# Side-chain replacements in a minibinder for a DUF4262 protein

The target was a DUF4262 domain-containing protein from Actinomycetes.

Target sequence: MAIVFELVLNYGQNHAAIEEARRIVAAHPPLPAGPHRVALHEPLVDTVLDAADRPFLEMSIIPVGVGHNVAIDRHSRVRLTPEELDELGAGLYGLLAELRGYQLAKVGWDPEWLVDPVELQREYADRLQAGTLYGLVVAETVQLGVPMPSLVPFADGFLWFPSRDARPSF

Starting binder sequence: SEEAIYRHKHAIRGNNKLISLYEFLIKILERARAAGPHSAATRGALAGNHRKLAEAQADLRRYQQLLEEELNS

Modelled complex:
């Protein structure tokens, strides 16, 4: 089973914002991680079902060569220390700050459950209230039906739960 | 049970993500192969991703069947 390190976004039904994000990602330089310069795959976009069986557009932005059990032999495998992975994660959040029109986003290892608003409301209400879903980014317009008093500004129109040391959850 | 329904739906969504990932990687490798010389490494990666795709598709069918059985019980 493949385990990918990625930036995942929920775009709802916002096809136009996805096309702008593709352009931004395509123009983005490789991300630094220690001595490495880590390229990004083109965005993976799919229609997925949330926990209430309603469709949304999901985008995954995947660094090349960082994942586990991924059969990609056309590039160098990039093995990162924990500090280098944190730097790569920070770079992905830097890229995320350039994107608009999404509802939820998170960087991490297979973070897709955390961009499902129904899953968040049903299974993560206590962590939303406590502010312990470190690295979760929420558009200001999103209503999860749960108080989120620990959200702080991330970028114009977006809030997030920063880690205690401003680190992604890895 | 409601717990079993949740677990089966969760597994279905997880396998759909894996299928999407493996199809994406196959597309990338096929595009690279078409643009240049073939290599044993590229053929090996394609074969590996096709095997993983087939496994995820089989697991998806398994959990879809389990969900259907649970909903009909």
């Amino acid at each position: 089973m493949a385990i990918v390190f990625e930036l995942v976004l929920n775009y709802g039904q916002n096809h136009a914002a996805i096309e702008e994000a593709r352009r931004i990602v395509a123009a983005h330089p490789p991300l630094p991680a220690g001595p490495h310069r880590v390229a990004l795959h083109e965005p993976l976009v799919d229609t997925v079902l949330d926990a209430a069986d309603r469709p949304f557009l999901e985008m995954s932005i995947i660094p090349v060569g960082v994942g586990h059990n991924v059969a990609i032999d056309r590039h160098s495998r990039v093995r990162l220390t924990p500090e280098e992975l944190d730097e790569l994660g920070a770079g992905l959040y830097g890229l995320l700050a350039e994107l608009r029109g999404y509802q939820l986003a998170k960087v991490g290892w297979d973070p897709e459950w955390l961009v499902d608003p129904v899953e968040l409301q049903r299974e993560y209400a206590d962590r939303l209230q406590a502010g312990t879903l470190y690295g979760l980014v929420v558009a200001e317009t999103v209503q999860l039906g749960v108080p989120m008093p620990s959200l702080v500004p991330f970028a114009d129109g977006f809030l997030w739960f920063p880690s205690r040391d401003a680190r992604p959850s890895f | 049970s409601e717990e079993a329904i949740y677990r089966h739906k969760h597994a279905i969504r997880g396998n759909n993500k894996l299928i999407s990932l493996y199809e994406f990687l196959i597309k990338i490798l096929e595009r690279a192969r078409a643009a240049g010389p073939h290599s044993a490494a590229t053929r090996g990666a394609l074969a590996g991703n096709h095997r993983k795709l087939a496994e995820a598709q089989a697991d998806l069918r398994r959990y879809q069947q389990l969900l259907e059985e649970e909903l009909n019980s």

Every structure and binding outcome here was computed, and none was measured.

## L25->R and I28->L

My guess from the predictions was that L25->R with I28->L greatly weakened binding. In the starting design, which served as the baseline, both positions lay on the binder's first helix. L25 rested against target V70 and I72, and I28 against target H41.

The variant could not be placed reliably on the target, so there were no new contacts to inspect. A charged arginine probably suited that hydrophobic patch poorly, though neither replacement was tested alone. Both were dropped.

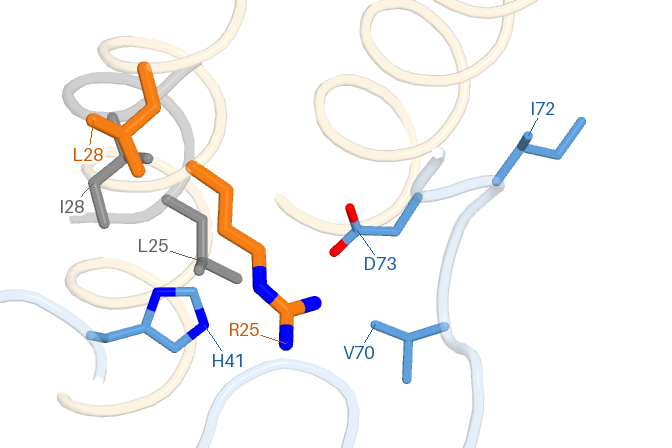
L25->R and I28->L, with old side chains in gray, new ones in orange, and target H41, V70, I72 and D73 in blue. These views use one predicted model apiece and draw its polar contacts as dashes; some don't hold up in repeat predictions, and the text doesn't count them.

## F24->S

For F24->S, the model expected binding to fall sharply. This first-helix phenylalanine had lain across target H41, E42 and L44, whereas serine only grazed L44. The binder shifted, losing the salt bridges from its K9 to target D53 and from its R13 to target E119. The broad ring seemed to seat the helix in a way that a small polar side chain could not. F24 stayed.

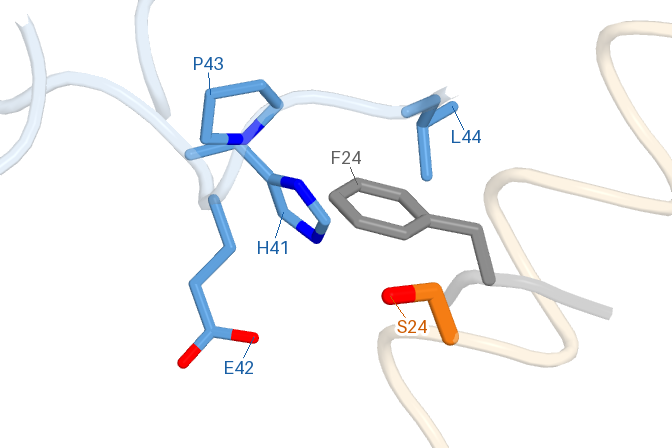
F24->S beside target H41, E42, P43 and L44.

## G48->Y

The model said that G48->Y, on the second helix, strengthened the interface. The contacts did not explain why. Neither residue touched the target consistently, and while binder R13 gained packing against target L49, binder N49 and K52 lost hydrogen bonds to the target's backbone. Replacing a flexible glycine may have steadied the helix. This variant became the baseline.

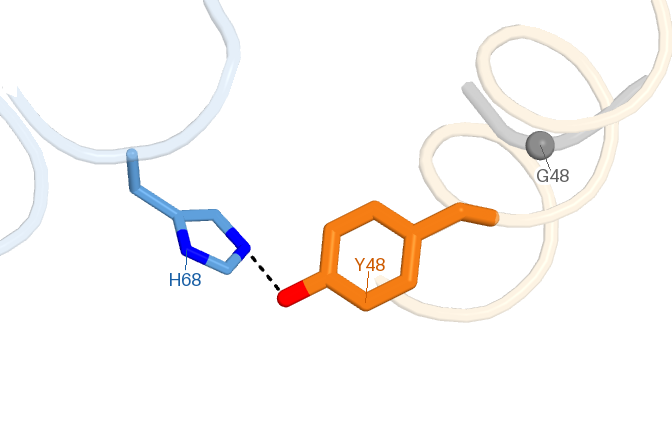
G48->Y shown with target H68.

## L25->F and D59->G

The binder was next modified through L25->F and D59->G, and its predicted affinity rose. In the current baseline, L25 had no lasting contact, but phenylalanine reached target V4, I62 and I72. Binder Y48 also settled against target A71.

Position 59, on the second helix, made no stable contact before or after. A larger hydrophobic side chain fitting a hydrophobic surface was therefore the likelier explanation, although the two effects were not separated. Both replacements were carried forward.

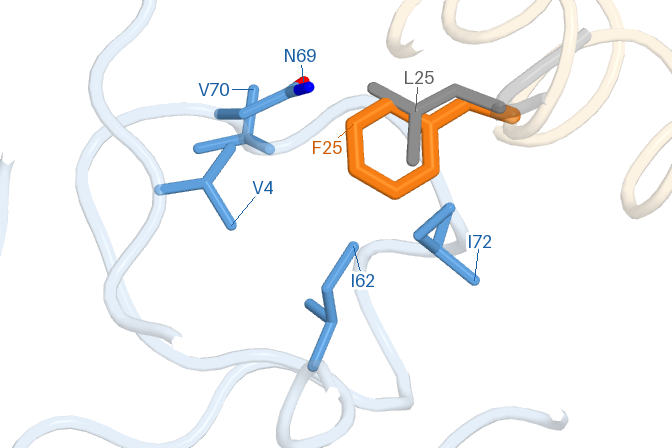
L25->F among target V4, I62, N69, V70 and I72.

## Y6->F and K52->D

This variant paired Y6->F with K52->D, and the computed verdict was roughly neutral for binding. Removing the hydroxyl of Y6, early in the first helix, cost a hydrogen bond to target E119, but the ring still leaned on target R122 and E123. Binder position 52 only skimmed the target with either charge. Neither the hydroxyl nor the lysine appeared essential, and the baseline was retained.

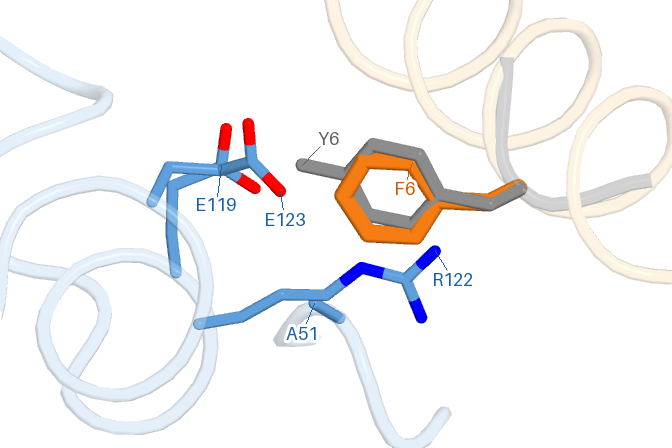
Y6->F with target A51, E119, R122 and E123.

## G14->F and F24->L

My reading of the model was that G14->F with F24->L weakened binding severely. On the first helix, G14 had brushed target W113, and F14 added only a glancing touch on target M1. Meanwhile, binder F24 had covered target H41, E42, L44 and I62, of which leucine kept just E42. That loss echoed the serine variant, but this pair alone could not assign the blame. Neither replacement was kept.

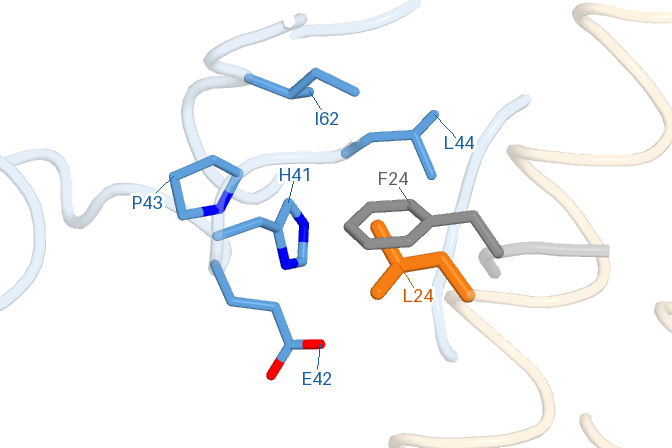
F24->L beside target H41, E42, P43, L44 and I62.

## G14->F

With G14->F alone, binding was expected to hold about level. The new ring lay against target W113, while contacts elsewhere came and went, including the loss of a salt bridge from binder E3 to target R122. Since the extra bulk was tolerated, F24->L became the probable cause of the previous drop. The baseline kept its glycine.

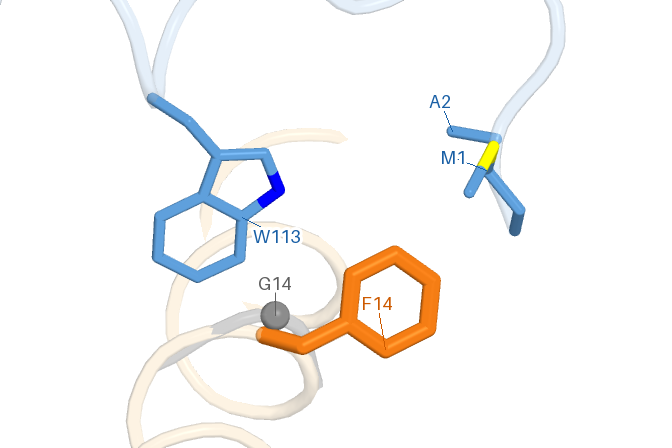
G14->F near target M1, A2 and W113.

## H10->K

According to the model, H10->K left the interface about as strong as before. This first-helix histidine had touched target W113 and hydrogen-bonded to target E119. Lysine engaged the same partners, now forming a salt bridge with the glutamate. Its long chain and charged tip apparently did much the same job, and it was not adopted.

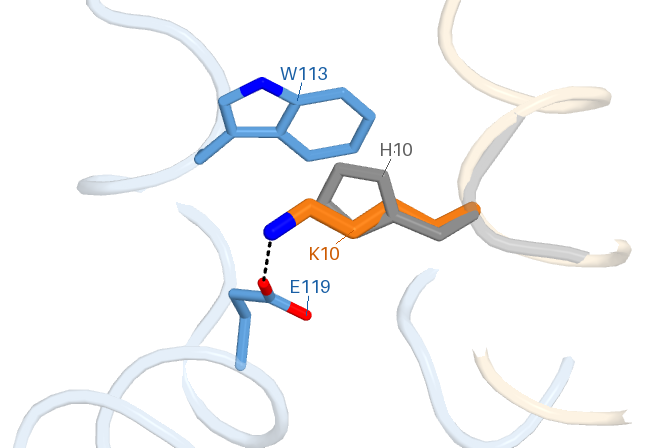
H10->K with target W113 and E119.

## Y22->F and Y48->T

After the binder received Y22->F and Y48->T, its modelled affinity held roughly steady. The first-helix ring at position 22 traded target A2 for I3, and threonine gave up the tyrosine's contact with target A71. That contact looked dispensable, which fitted the idea that the earlier gain at binder position 48 came from removing glycine. The baseline did not change.

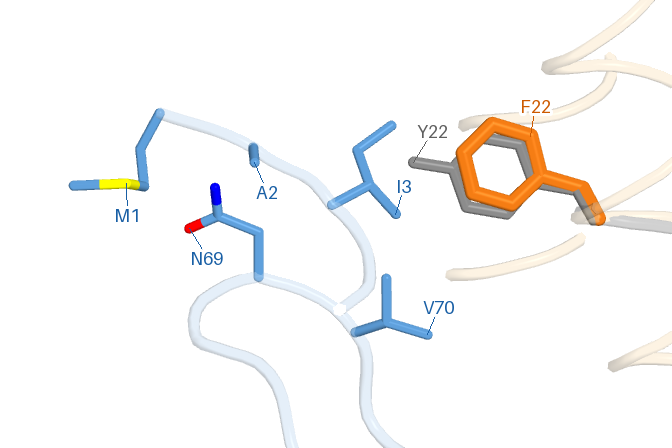
Y22->F among target M1, A2, I3, N69 and V70.

## Y48->F and N49->V

The change here was Y48->F with N49->V, and the predicted effect on binding was about neutral. The ring moved from target A71 to V70 and I72. Valine also met target I72, where asparagine had only grazed target N69 and A71. Elsewhere, binder L18 lost its hold on target M1. More hydrophobic contact from the second helix brought no clear net benefit, so the pair was set aside.

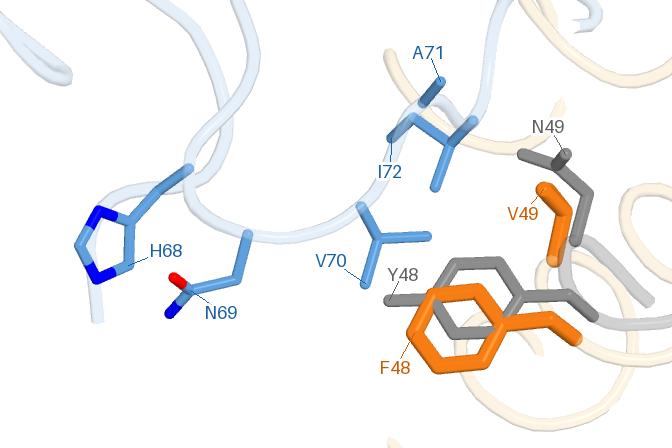
Y48->F and N49->V beside target H68, N69, V70, A71 and I72.

## F24->L and L29->R

Going by the prediction, I judged that F24->L with L29->R made binding far weaker. Leucine at position 24 retained target E42 and L44 but lost H41 and I62. Further along the first helix, R29 exchanged the old packing against target I72 for hydrogen bonds to target H75 and the backbone of D73 and R74.

The binder also shifted on the target. The new polar bonds apparently could not make up for the missing ring, though arginine's own effect was not isolated. Both replacements were discarded.

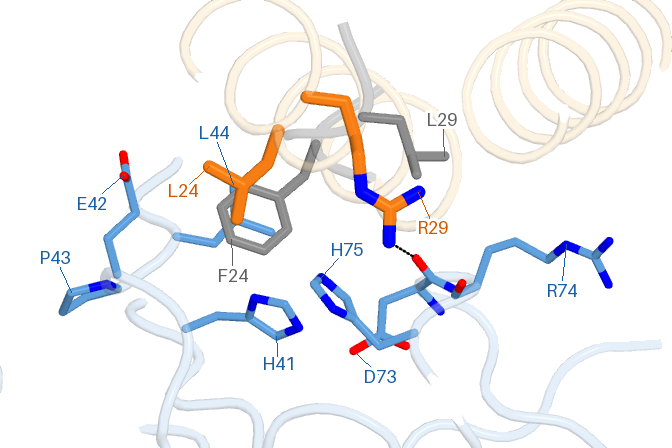
F24->L and L29->R with target H41 through L44 and D73 through H75.

## R13->M and A45->Y

For R13->M with A45->Y, the model anticipated a fall in binding. From the first helix, R13 had formed salt bridges with target D116 and E119 while resting against A51 and W113. Uncharged methionine kept only the tryptophan contact.

On the second helix, Y45 reached target A71 and R74, where alanine had made little contact. Losing the charge pairing plausibly outweighed that added packing, and the baseline stood.

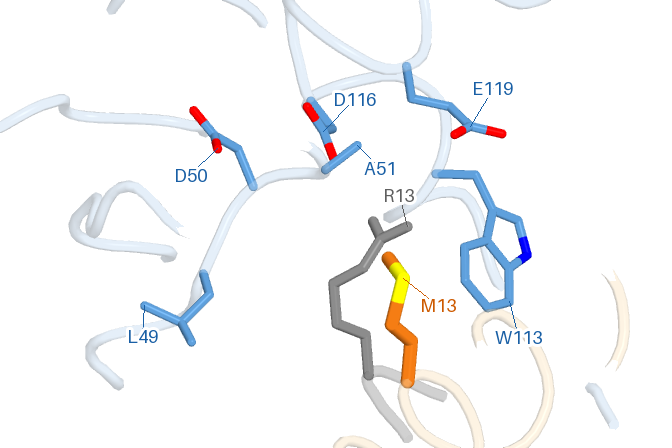
R13->M among target L49, D50, A51, W113, D116 and E119.

## K17->R and I28->Q

The model indicated that K17->R with I28->Q, both on the first helix, left the interface essentially intact. Arginine preserved lysine's salt bridges to target E6 and E58 and its hydrogen bond to S60, though not its packing against E112. Glutamine stayed against target H41 and added a hydrogen bond to E42. Each seemed an adequate substitute, but neither was carried forward.

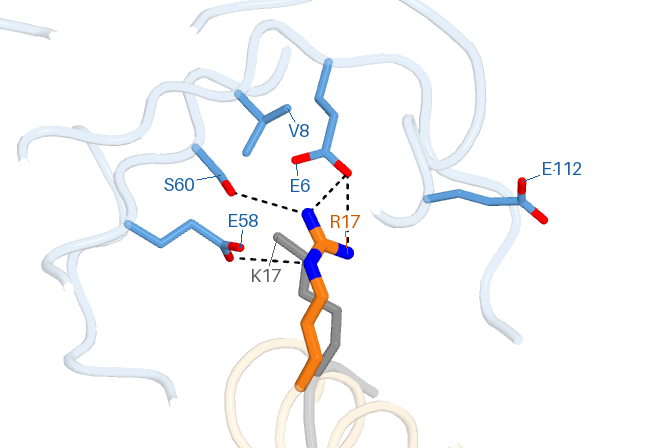
K17->R with target E6, V8, E58, S60 and E112.

## L18->F and P37->D

With L18->F and P37->D in place, the binder's computed affinity rose. On the first helix, phenylalanine lay against target M1, as leucine had. In the binder's loop, proline had made no regular contact, whereas aspartate formed a salt bridge with target R74.

The new charge pair offered a plausible explanation, but the larger ring may also have helped, and contacts changed elsewhere too. Both replacements entered the baseline.

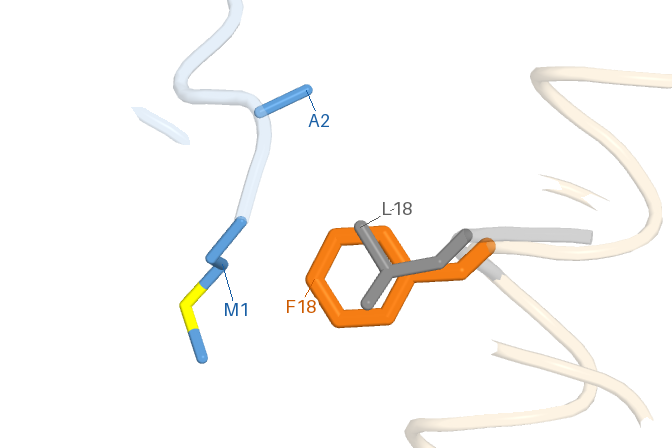
L18->F beside target M1 and A2.

## H10->K and N49->L

This variant combined H10->K with N49->L, and the modelled verdict was destabilizing for binding. Lysine again engaged target W113 and E119. In this baseline, binder N49 hydrogen-bonded to the backbone of target I72, while leucine could only press against that residue.

H10->K had been neutral on an earlier baseline, so suspicion fell on N49->L. Valine may have been tolerated there before because the asparagine then had no such bond to lose. The variant was dropped.

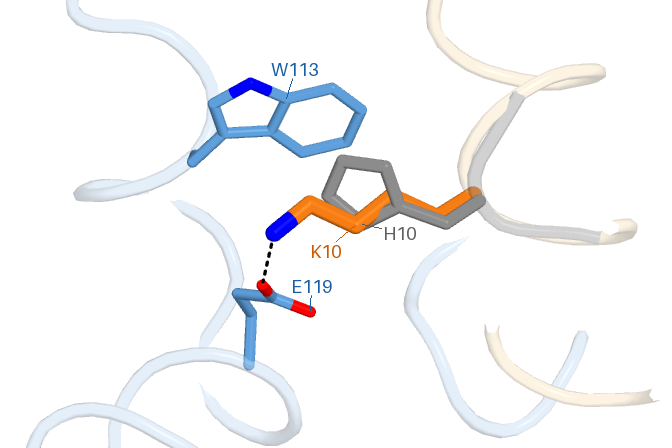
H10->K next to target W113 and E119.

## The design with L18->F, L25->F, P37->D, G48->Y and D59->G

The best design overall carried these five replacements. It was predicted to bind far better than the start, and its interface was modelled with confidence.

Final binder sequence: SEEAIYRHKHAIRGNNKFISLYEFFIKILERARAAGDHSAATRGALAYNHRKLAEAQAGLRRYQQLLEEELNS

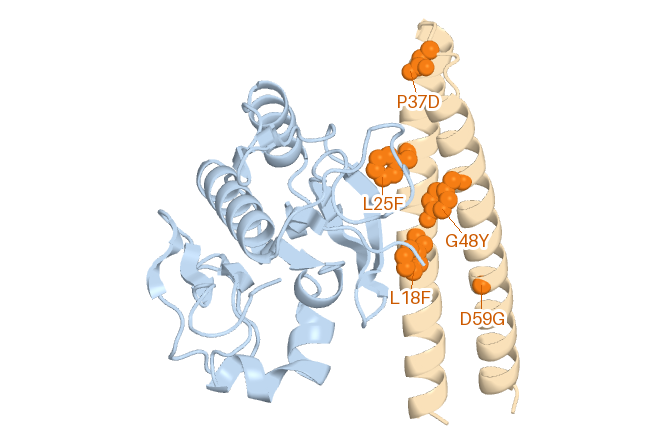
The whole final complex, with the target in pale blue, the binder in pale orange and the side chains that differ from the start as orange spheres.

## What this target wants from a binder

The predictions favored large aromatic side chains in the middle of the binder's first helix. In the final design, F24 covered target E42, P43 and L44, while F25 met target H41, I62, I72 and D73. Every variant that put serine or leucine at position 24, or arginine at 25, was predicted to bind far worse.

Around those rings, the model favored complementary charges: binder R13 facing target D116 and E119, lysine or arginine at binder position 17 facing target E58, and probably binder D37 facing target R74. On the second helix, it preferred tyrosine to glycine at position 48, with threonine and phenylalanine also tolerated in paired replacements. Binder positions 6, 10, 14, 22, 28 and 52 each accepted an alternative without clear gain.

The changes to avoid, by these predictions, were shrinking F24, putting a positive charge at position 25, removing the charge of R13 and, more tentatively, making N49 hydrophobic once it bonded to the target's backbone.